The target was a DUF1488 family protein from Sphingomonas guangdongensis, and the binder was an 89-residue helical minibinder. All structures and binding effects described here were computed with a model; none was measured, and whether any of these designs binds in reality is unknown.

Target sequence: MGENRLTIDPTSVFDNSDERQVEFSGAIDGEPQRFAVRYSVLEALTGTPPNGQAVDAFTVSQHAVTRAALSALVRDTTGDLVVISENDLEQLAASDEGPHAGPQRDGFPKNAADADLSAHPS
Starting design: SISSLISAGYNKSFARVQKIEEEYPDIPLEDLDEIYDEMGAMTLRALRKVRALAAKGASYEELEKIAEENYKNLEKLVDEFEEEVKAAQ

A model of the two together, with the target as the first chain:
């Protein structure tokens, strides 16, 4: 319960291909806010360009998008539409050295390896 | 579409984890990140598999089976997570 929590309305999710972003609505402590997440953010999170599958990319990345959205709100508190960019992913990674920053793009399997090394079998 | 079916199943399972978080506000963030990452990675694999098989002419029945299996596996993950959370109380 508690605190700075964003709840995404999954029925609001819309692929705005003209702007190359996925738009959605969320509630922050019950207060509505509109967001957009850039395709480049979804590509960074999933490892591939959305290519007509941007809503799918958004869906599997929702938790990471939620965290990035909170970062974007700190930066932009006045807009009707808060746009989540790669800068917000960088801010999230810099402030959170924990085991999760969303899906790895390439190389070291940080999240999956951490889970296995923690002896939590899936 | 089958992709829409996979997404709907994911969103149902995602909402279950959010509800567990509301009921148990002391769950460590790393445990929440872990379950969400596992669910996301699993579902992304299913979406990619459906896309690849559709490109090779797989039947709707074959693709639908993949969607059903992904949802079943997501629900198993969430069931197990919920039991672990309850046991940790």

In its modelled pose, the starting design laid its first two helices against the target, while its third helix made no listed contact. The centre of the site was a target helix running from T59 to R67. On helix 1 of the binder, Y10 packed on target T59 and V60, N11 hydrogen-bonded to target Q62, and F14 packed on the same glutamine. S7 hydrogen-bonded to target D56, and E21 and E22 formed salt bridges with target R5. On helix 2, D33 paired with target H63 and R67 but lay close to the like charge of target D96. Y36 packed on H63, T43 and L44 on V60, and L47 on D56. L44 also reached target T46, whose backbone accepted R48 as a hydrogen-bonding partner, and R51 packed on target Q53. This design served as the first template, the design on which each new variant was built.

The first variant carried Y10→N + D33→G + E34→D + L47→M. From what the model says, this combination likely diminished binding, and by a wide margin, so the template was kept. The binder could no longer be placed with confidence, which leaves the fate of individual contacts open. In the template, Y10 covered T59 and V60, D33 held H63 and R67, and L47 lay on D56; E34 had no steady partner. A plausible reason is that glycine, having no side chain, could not replace the charged contacts of D33, though the four substitutions cannot be separated.

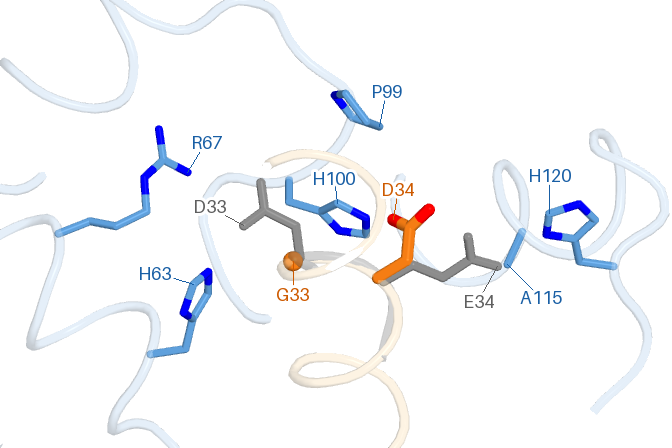
Close-up of D33→G and E34→D, with the old side chains in gray, the new ones in orange and target residues including H63 and R67 in blue. These views use one predicted model apiece and draw its polar contacts as dashes; the description keeps to bonds found in a majority of the models.

The second variant combined Y36→A + L47→I. With these two changes, the predicted affinity of the binder for the target fell steeply, and the template stayed as it was. Y36 had packed on target H63 and L47 on target D56, but the variant gave no reliable pose in which to follow either contact. Alanine lacks the aromatic ring that had covered H63, which may account for part of the loss; the share due to isoleucine is unknown.

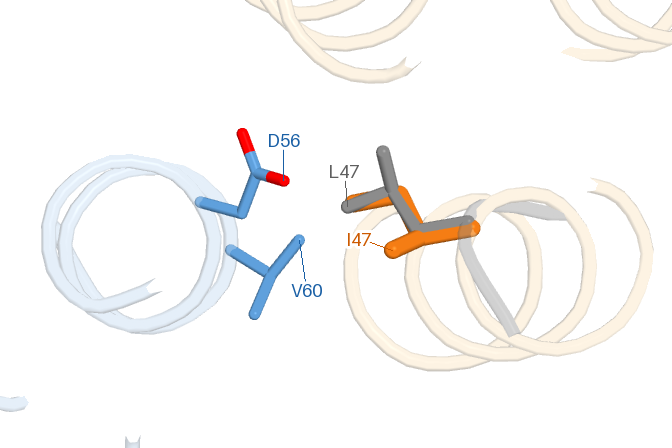
Close-up of L47→I beside target D56 and V60.

Next came D33→V + L47→H. Per the model, this pair probably lowered affinity for the target, again by a large amount, and it was not carried forward. The template's D33 bonded to target H63 and R67, and its L47 packed on D56. The modelled placement was again too uncertain to show what replaced them. Valine is uncharged and could not have kept the salt bridge to R67, a likely but unproven contributor, since L47 changed at the same time.

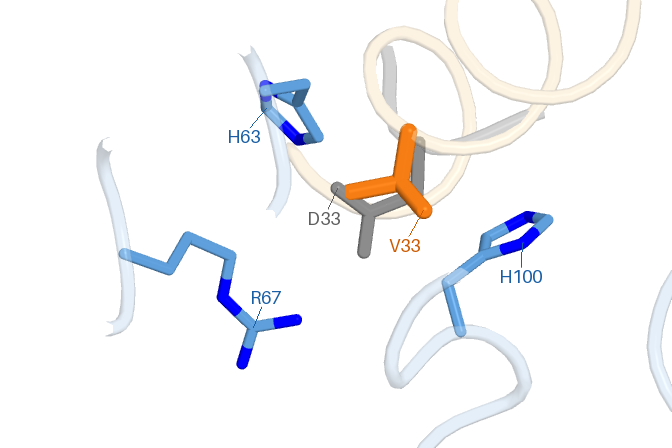
Close-up of D33→V with target H63, R67 and H100.

The fourth variant changed helix 1 through Y10→E + F14→N. Predicted affinity for this variant went down sharply, and the template was retained. Both substitutions replaced an aromatic side chain: Y10 had packed on target T59 and V60, and F14 on target Q62. No trustworthy pose emerged. The likely difficulty was the loss of aromatic surface at two neighbouring positions, with a negative charge introduced near the hydrophobic V60.

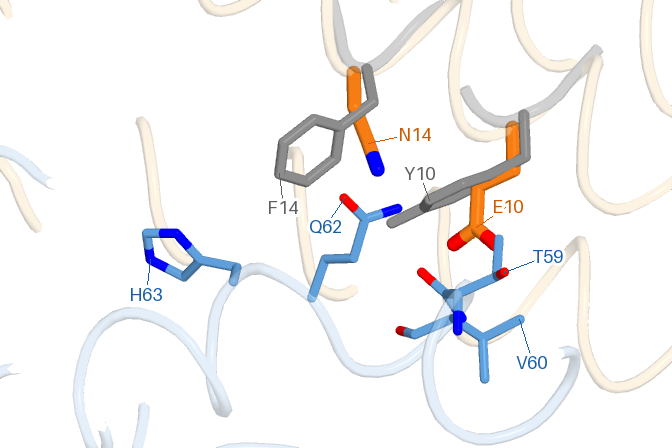
Close-up of Y10→E and F14→N with target T59, V60, Q62 and H63.

S7→A + Y10→H altered the same helix. Relative to the template, this pair made the binder a better predicted binder of the target, and the variant became the new template. A7 gave up the hydrogen bond of S7 to target D56 and only grazed T59. H10 kept packing on T59 and added a hydrogen bond to that residue's backbone, although its packing on V60 was not retained. Histidine combines an aromatic ring with polar character, which may explain the gain, but the pose also shifted and the two substitutions were not tested apart.

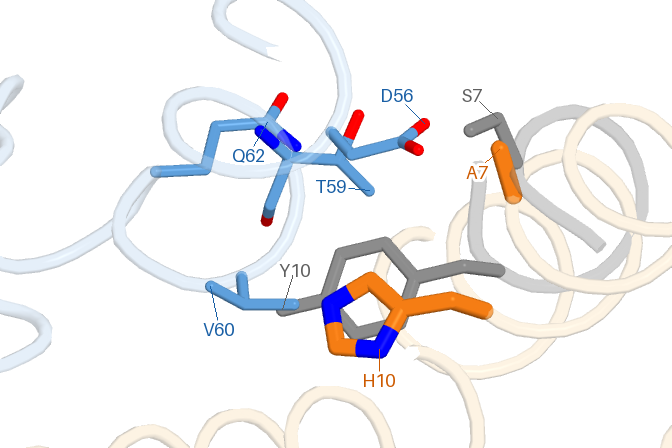
Close-up of S7→A and Y10→H with target D56, T59, V60 and Q62.

The following variant held a single substitution, R51→F. From what the model says, it likely diminished binding strongly, and the template did not change. R51 had packed on target Q53 near the end of the helix 2 contact surface; with phenylalanine there, the model reached no dependable placement. Because nothing else was altered, the predicted loss belongs to this substitution. Exchanging a charged, polar side chain for a bulky hydrophobic one beside a polar glutamine is the probable cause.

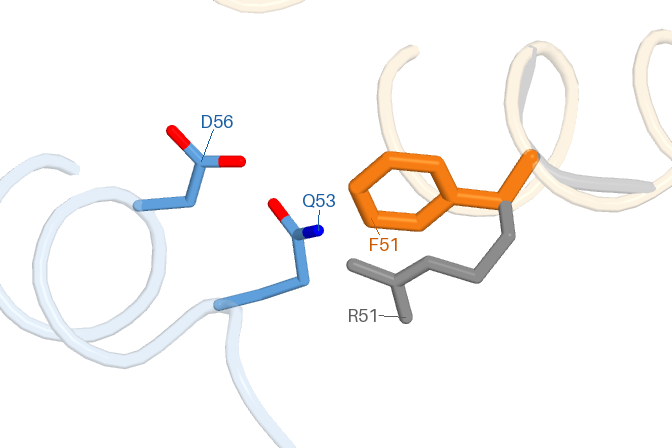
Close-up of R51→F with target Q53 and D56.

E38→R + G40→E then changed the middle of helix 2. With this pair, the affinity of the binder for the target was predicted to rise, and the variant became the template. R38, like E38 before it, had no steady partner. G40 had touched target V60 only lightly, whereas E40 packed on V60, S61 and H63 and hydrogen-bonded to the backbone of Q62, H63 and A64. In the shifted pose, S1 also bonded to Q53 and S4 to D56, while H10, N11 and D33 lost polar contacts. The most likely source of the gain was the new polar side chain at position 40, where glycine had offered none.

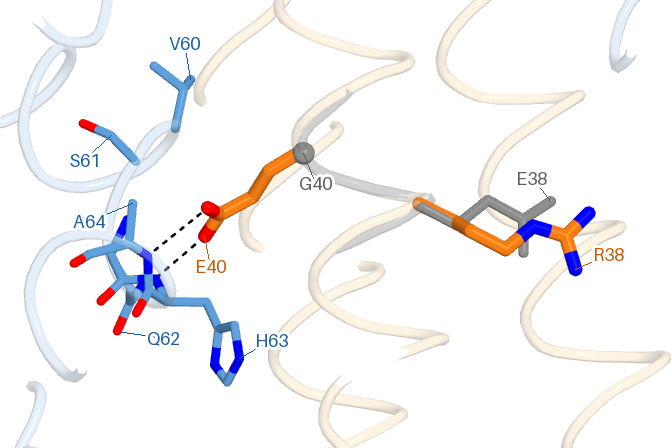
Close-up of E38→R and G40→E with target V60, S61, Q62, H63 and A64.

Position 40 was revisited in E40→D + E80→V. Per the model, this variant probably lowered affinity for the target by a wide margin, leaving the template in place. E80 had no steady contact to lose, whereas E40 held the backbone of target residues Q62 to A64. The new pose was not reliable. Aspartate keeps the negative charge but is shorter, so it may not have reached the same partners; the effect of E80→V remains unseparated.

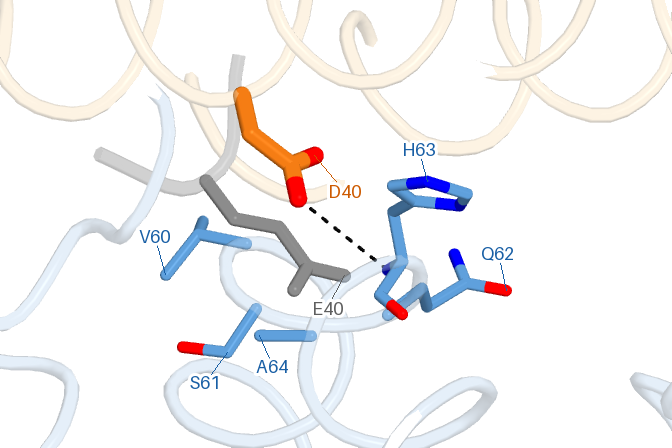
Close-up of E40→D with target V60, S61, Q62, H63 and A64.

The next variant was S3→N + T43→S. Its predicted affinity went down markedly, and the template was kept. N3 gained a hydrogen bond to target Q53, which S3 had only brushed, while S43 touched V60 more loosely than T43 had. With a shift in pose, L44 gained packing on V60, but F14 lost H63, and E40 lost its packing on V60 and its bond to the backbone of Q62. The weakened contacts of E40 are the likeliest explanation, though neither substitution can be blamed alone.

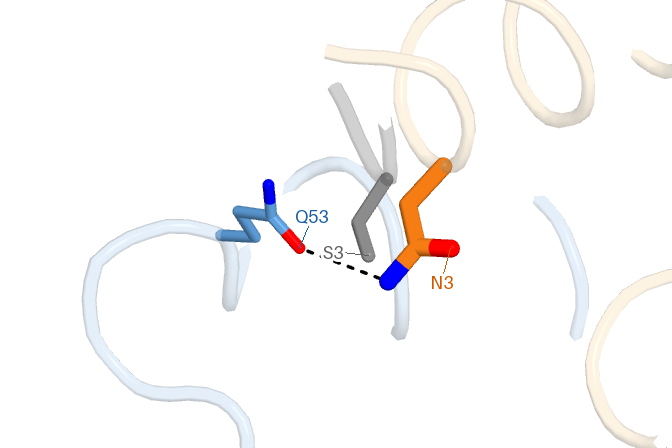
Close-up of S3→N with target Q53.

H10→K + N11→L followed on helix 1. Relative to the template, this made the binder a much poorer predicted binder of the target, and it was set aside. In the template of that stage, H10 packed on target V60 and N11 on target T59; neither contact could be traced in the variant, whose pose was uncertain. Lysine would place a positive charge and no ring against hydrophobic V60, a reasonable though unisolated cause.

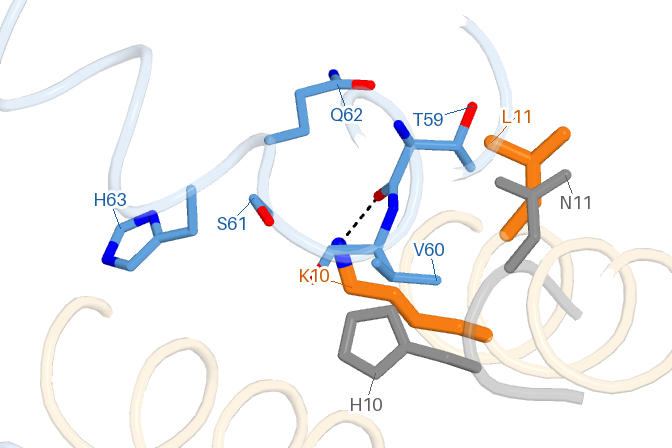
Close-up of H10→K and N11→L with target T59, V60, S61, Q62 and H63.

F14→Y + R48→Q was tried next. From what the model says, it likely had almost no effect on binding, and the template was retained. Y14 still packed on target Q62 but no longer on H63, and Q48 lost the light touch that R48 had made with target F108. Tyrosine preserves the aromatic ring, which may be why so little changed.

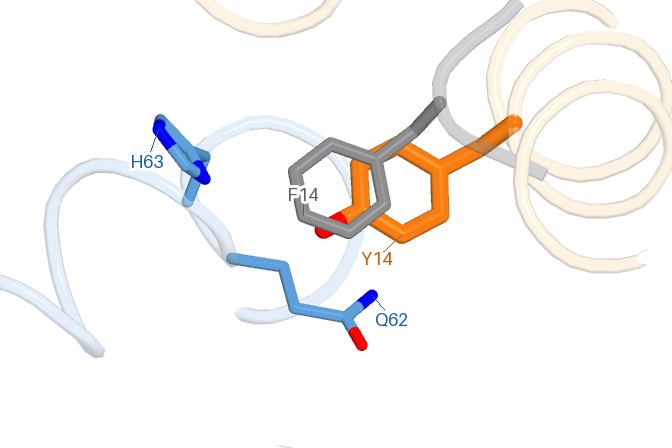
Close-up of F14→Y with target Q62 and H63.

The variant A7→N + H10→Y returned to two positions already altered. With it, the affinity of the binder for the target was predicted to fall heavily, and the template stood. A7 had packed on target D56 and H10 on V60, but the variant had no dependable pose. Tyrosine had occupied position 10 in the starting design, so an aromatic ring there is not excluded in itself. The larger, polar asparagine at position 7 may have fitted less well than alanine, but the pair does not settle this.

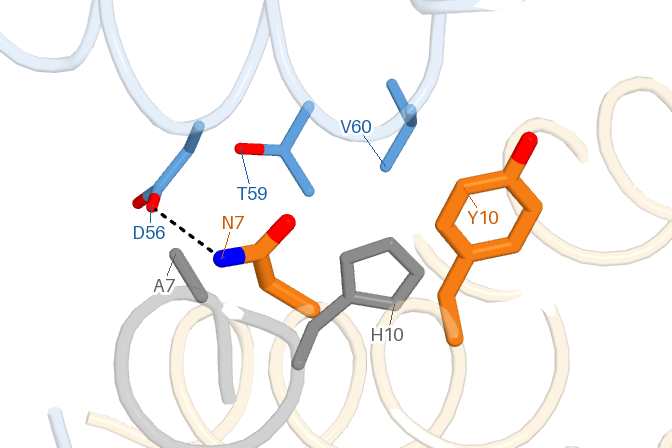
Close-up of A7→N and H10→Y with target D56, T59 and V60.

Four substitutions were then combined, S3→N + N11→Q + L44→A + R45→K. Per the model, they probably boosted affinity for the target, and the variant became the template. N3 bonded to and packed on target Q53. Q11 kept the packing of N11 on T59 and added a hydrogen bond to Q62. A44 still packed on T46, and K45 lightly touched D106 and F108. The pose shifted, with L47 moving from V60 to T46, R48 gaining G47 and R51 gaining P49. Added polar contacts from the two longer side chains on helix 1 may underlie the improvement, but no single substitution can claim it.

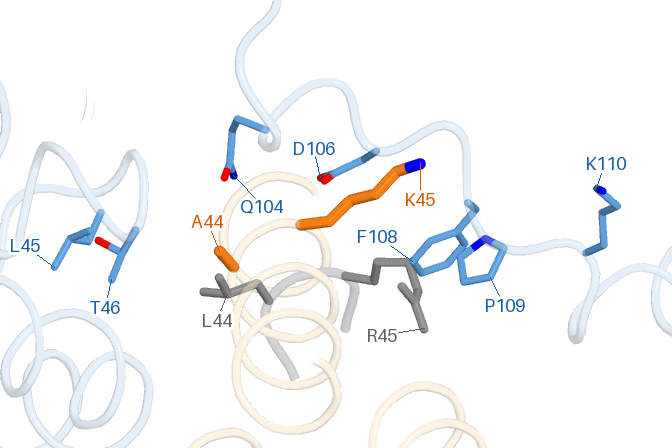
Close-up of L44→A and R45→K with target residues including T46, D106 and F108.

T43→S was next tested alone. Predicted affinity for this variant went up, and it became the template. S43 packed on target V60 just as T43 had, so the direct contact does not explain the change. Elsewhere, N3 gained packing on D56, the backbone of S4 bonded to D56, and R48 bonded to the backbone of T46. The smaller serine may have let the helix settle slightly differently. The same substitution had appeared earlier in a losing pair, so its effect seems to depend on its surroundings.

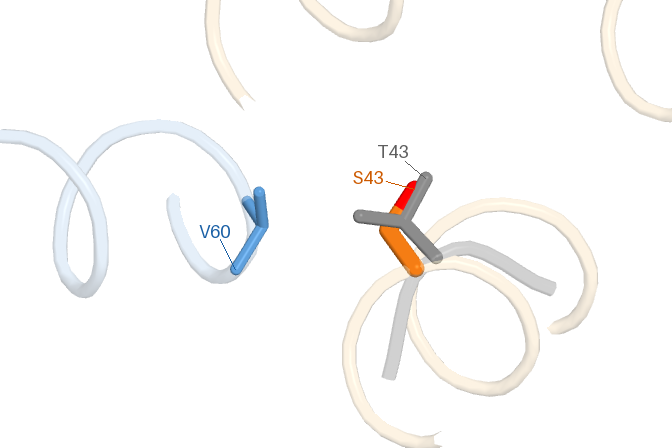
Close-up of T43→S with target V60.

The next variant joined D33→E + E40→I + R51→M + E69→K. Relative to the template, it was a far poorer predicted binder of the target, and it was not adopted. E33 kept the hydrogen bond to target H63 and added packing there and a salt bridge with R67. I40 packed on S61 and A64 but lost every backbone hydrogen bond of E40. M51 moved from P49 to T48, and position 69 had no steady contact before or after. Isoleucine's side chain cannot hydrogen-bond, which probably outweighed the gains at E33, although the four changes were not separated.

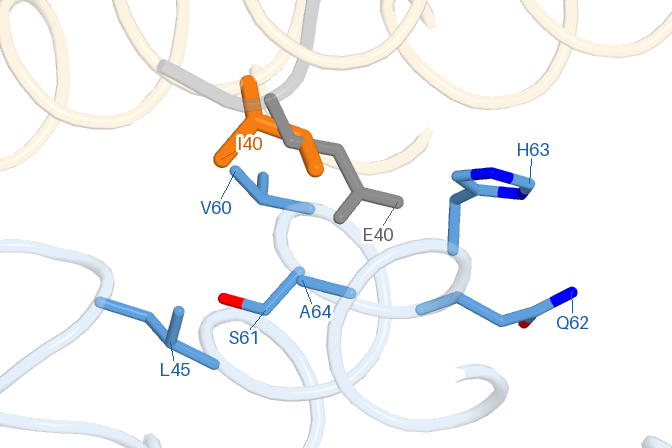
Close-up of E40→I with target residues including V60, S61, Q62, H63 and A64.

The last variant was F14→L alone. From what the model says, it likely had next to no effect on binding, and the template was left unchanged. F14 had packed on target Q62, which L14 only skimmed in a shifted pose. Leucine is still hydrophobic, and the small response suggests that this contact contributed little by itself.

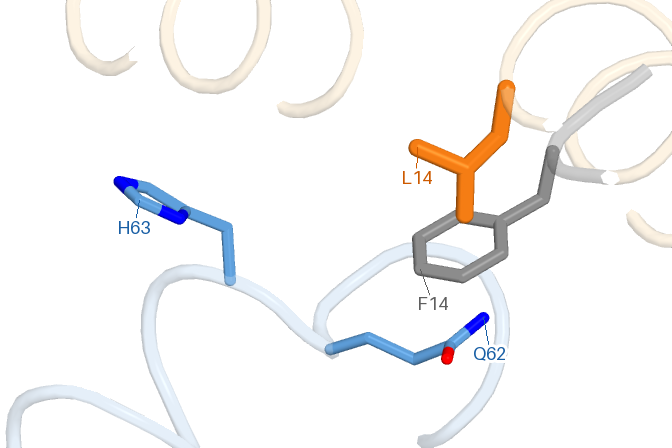
Close-up of F14→L with target Q62 and H63.

The best design was therefore the T43→S variant, which also carried S3→N, S7→A, Y10→H, N11→Q, E38→R, G40→E, L44→A and R45→K. It was predicted to bind far better than the starting design, in a confidently modelled pose.

Final design: SINSLIAAGHQKSFARVQKIEEEYPDIPLEDLDEIYDRMEAMSAKALRKVRALAAKGASYEELEKIAEENYKNLEKLVDEFEEEVKAAQ

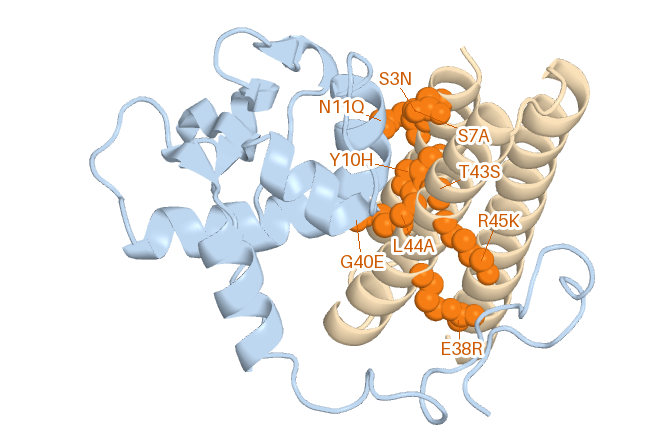
The whole final complex, with the target in pale blue, the binder in pale orange and the side chains that differ from the start as orange spheres.

Taken together, the predictions favored a binder that grips the target helix from T59 to A64 with two helices. The clearest feature was position 40 on helix 2, where glutamate bonded to the backbone of Q62, H63 and A64; the variants with aspartate or isoleucine there fared much worse, though always alongside other changes. Nearby, an acidic residue at position 33 and an aromatic one at 36 suited H63, and D37 paired with R67 in the final model. Small side chains served at 43 and 44, against V60 and T46. Position 51 favored arginine, and phenylalanine there was costly on its own.

On helix 1, the model favored asparagine at 3 for Q53, a small residue at 7 beside D56 and T59, a ring with polar character at 10 near V60, and glutamine at 11 for T59 and Q62. Position 14 was tolerant: tyrosine and leucine were nearly neutral, while asparagine appeared only in a failed pair. The predictions advise against charged, ringless side chains at 10, loss of the acid at 33, and changes to L47, which never appeared in an improved variant. Most of these cautions rest on combined substitutions and would need single changes, and then experiments, to confirm.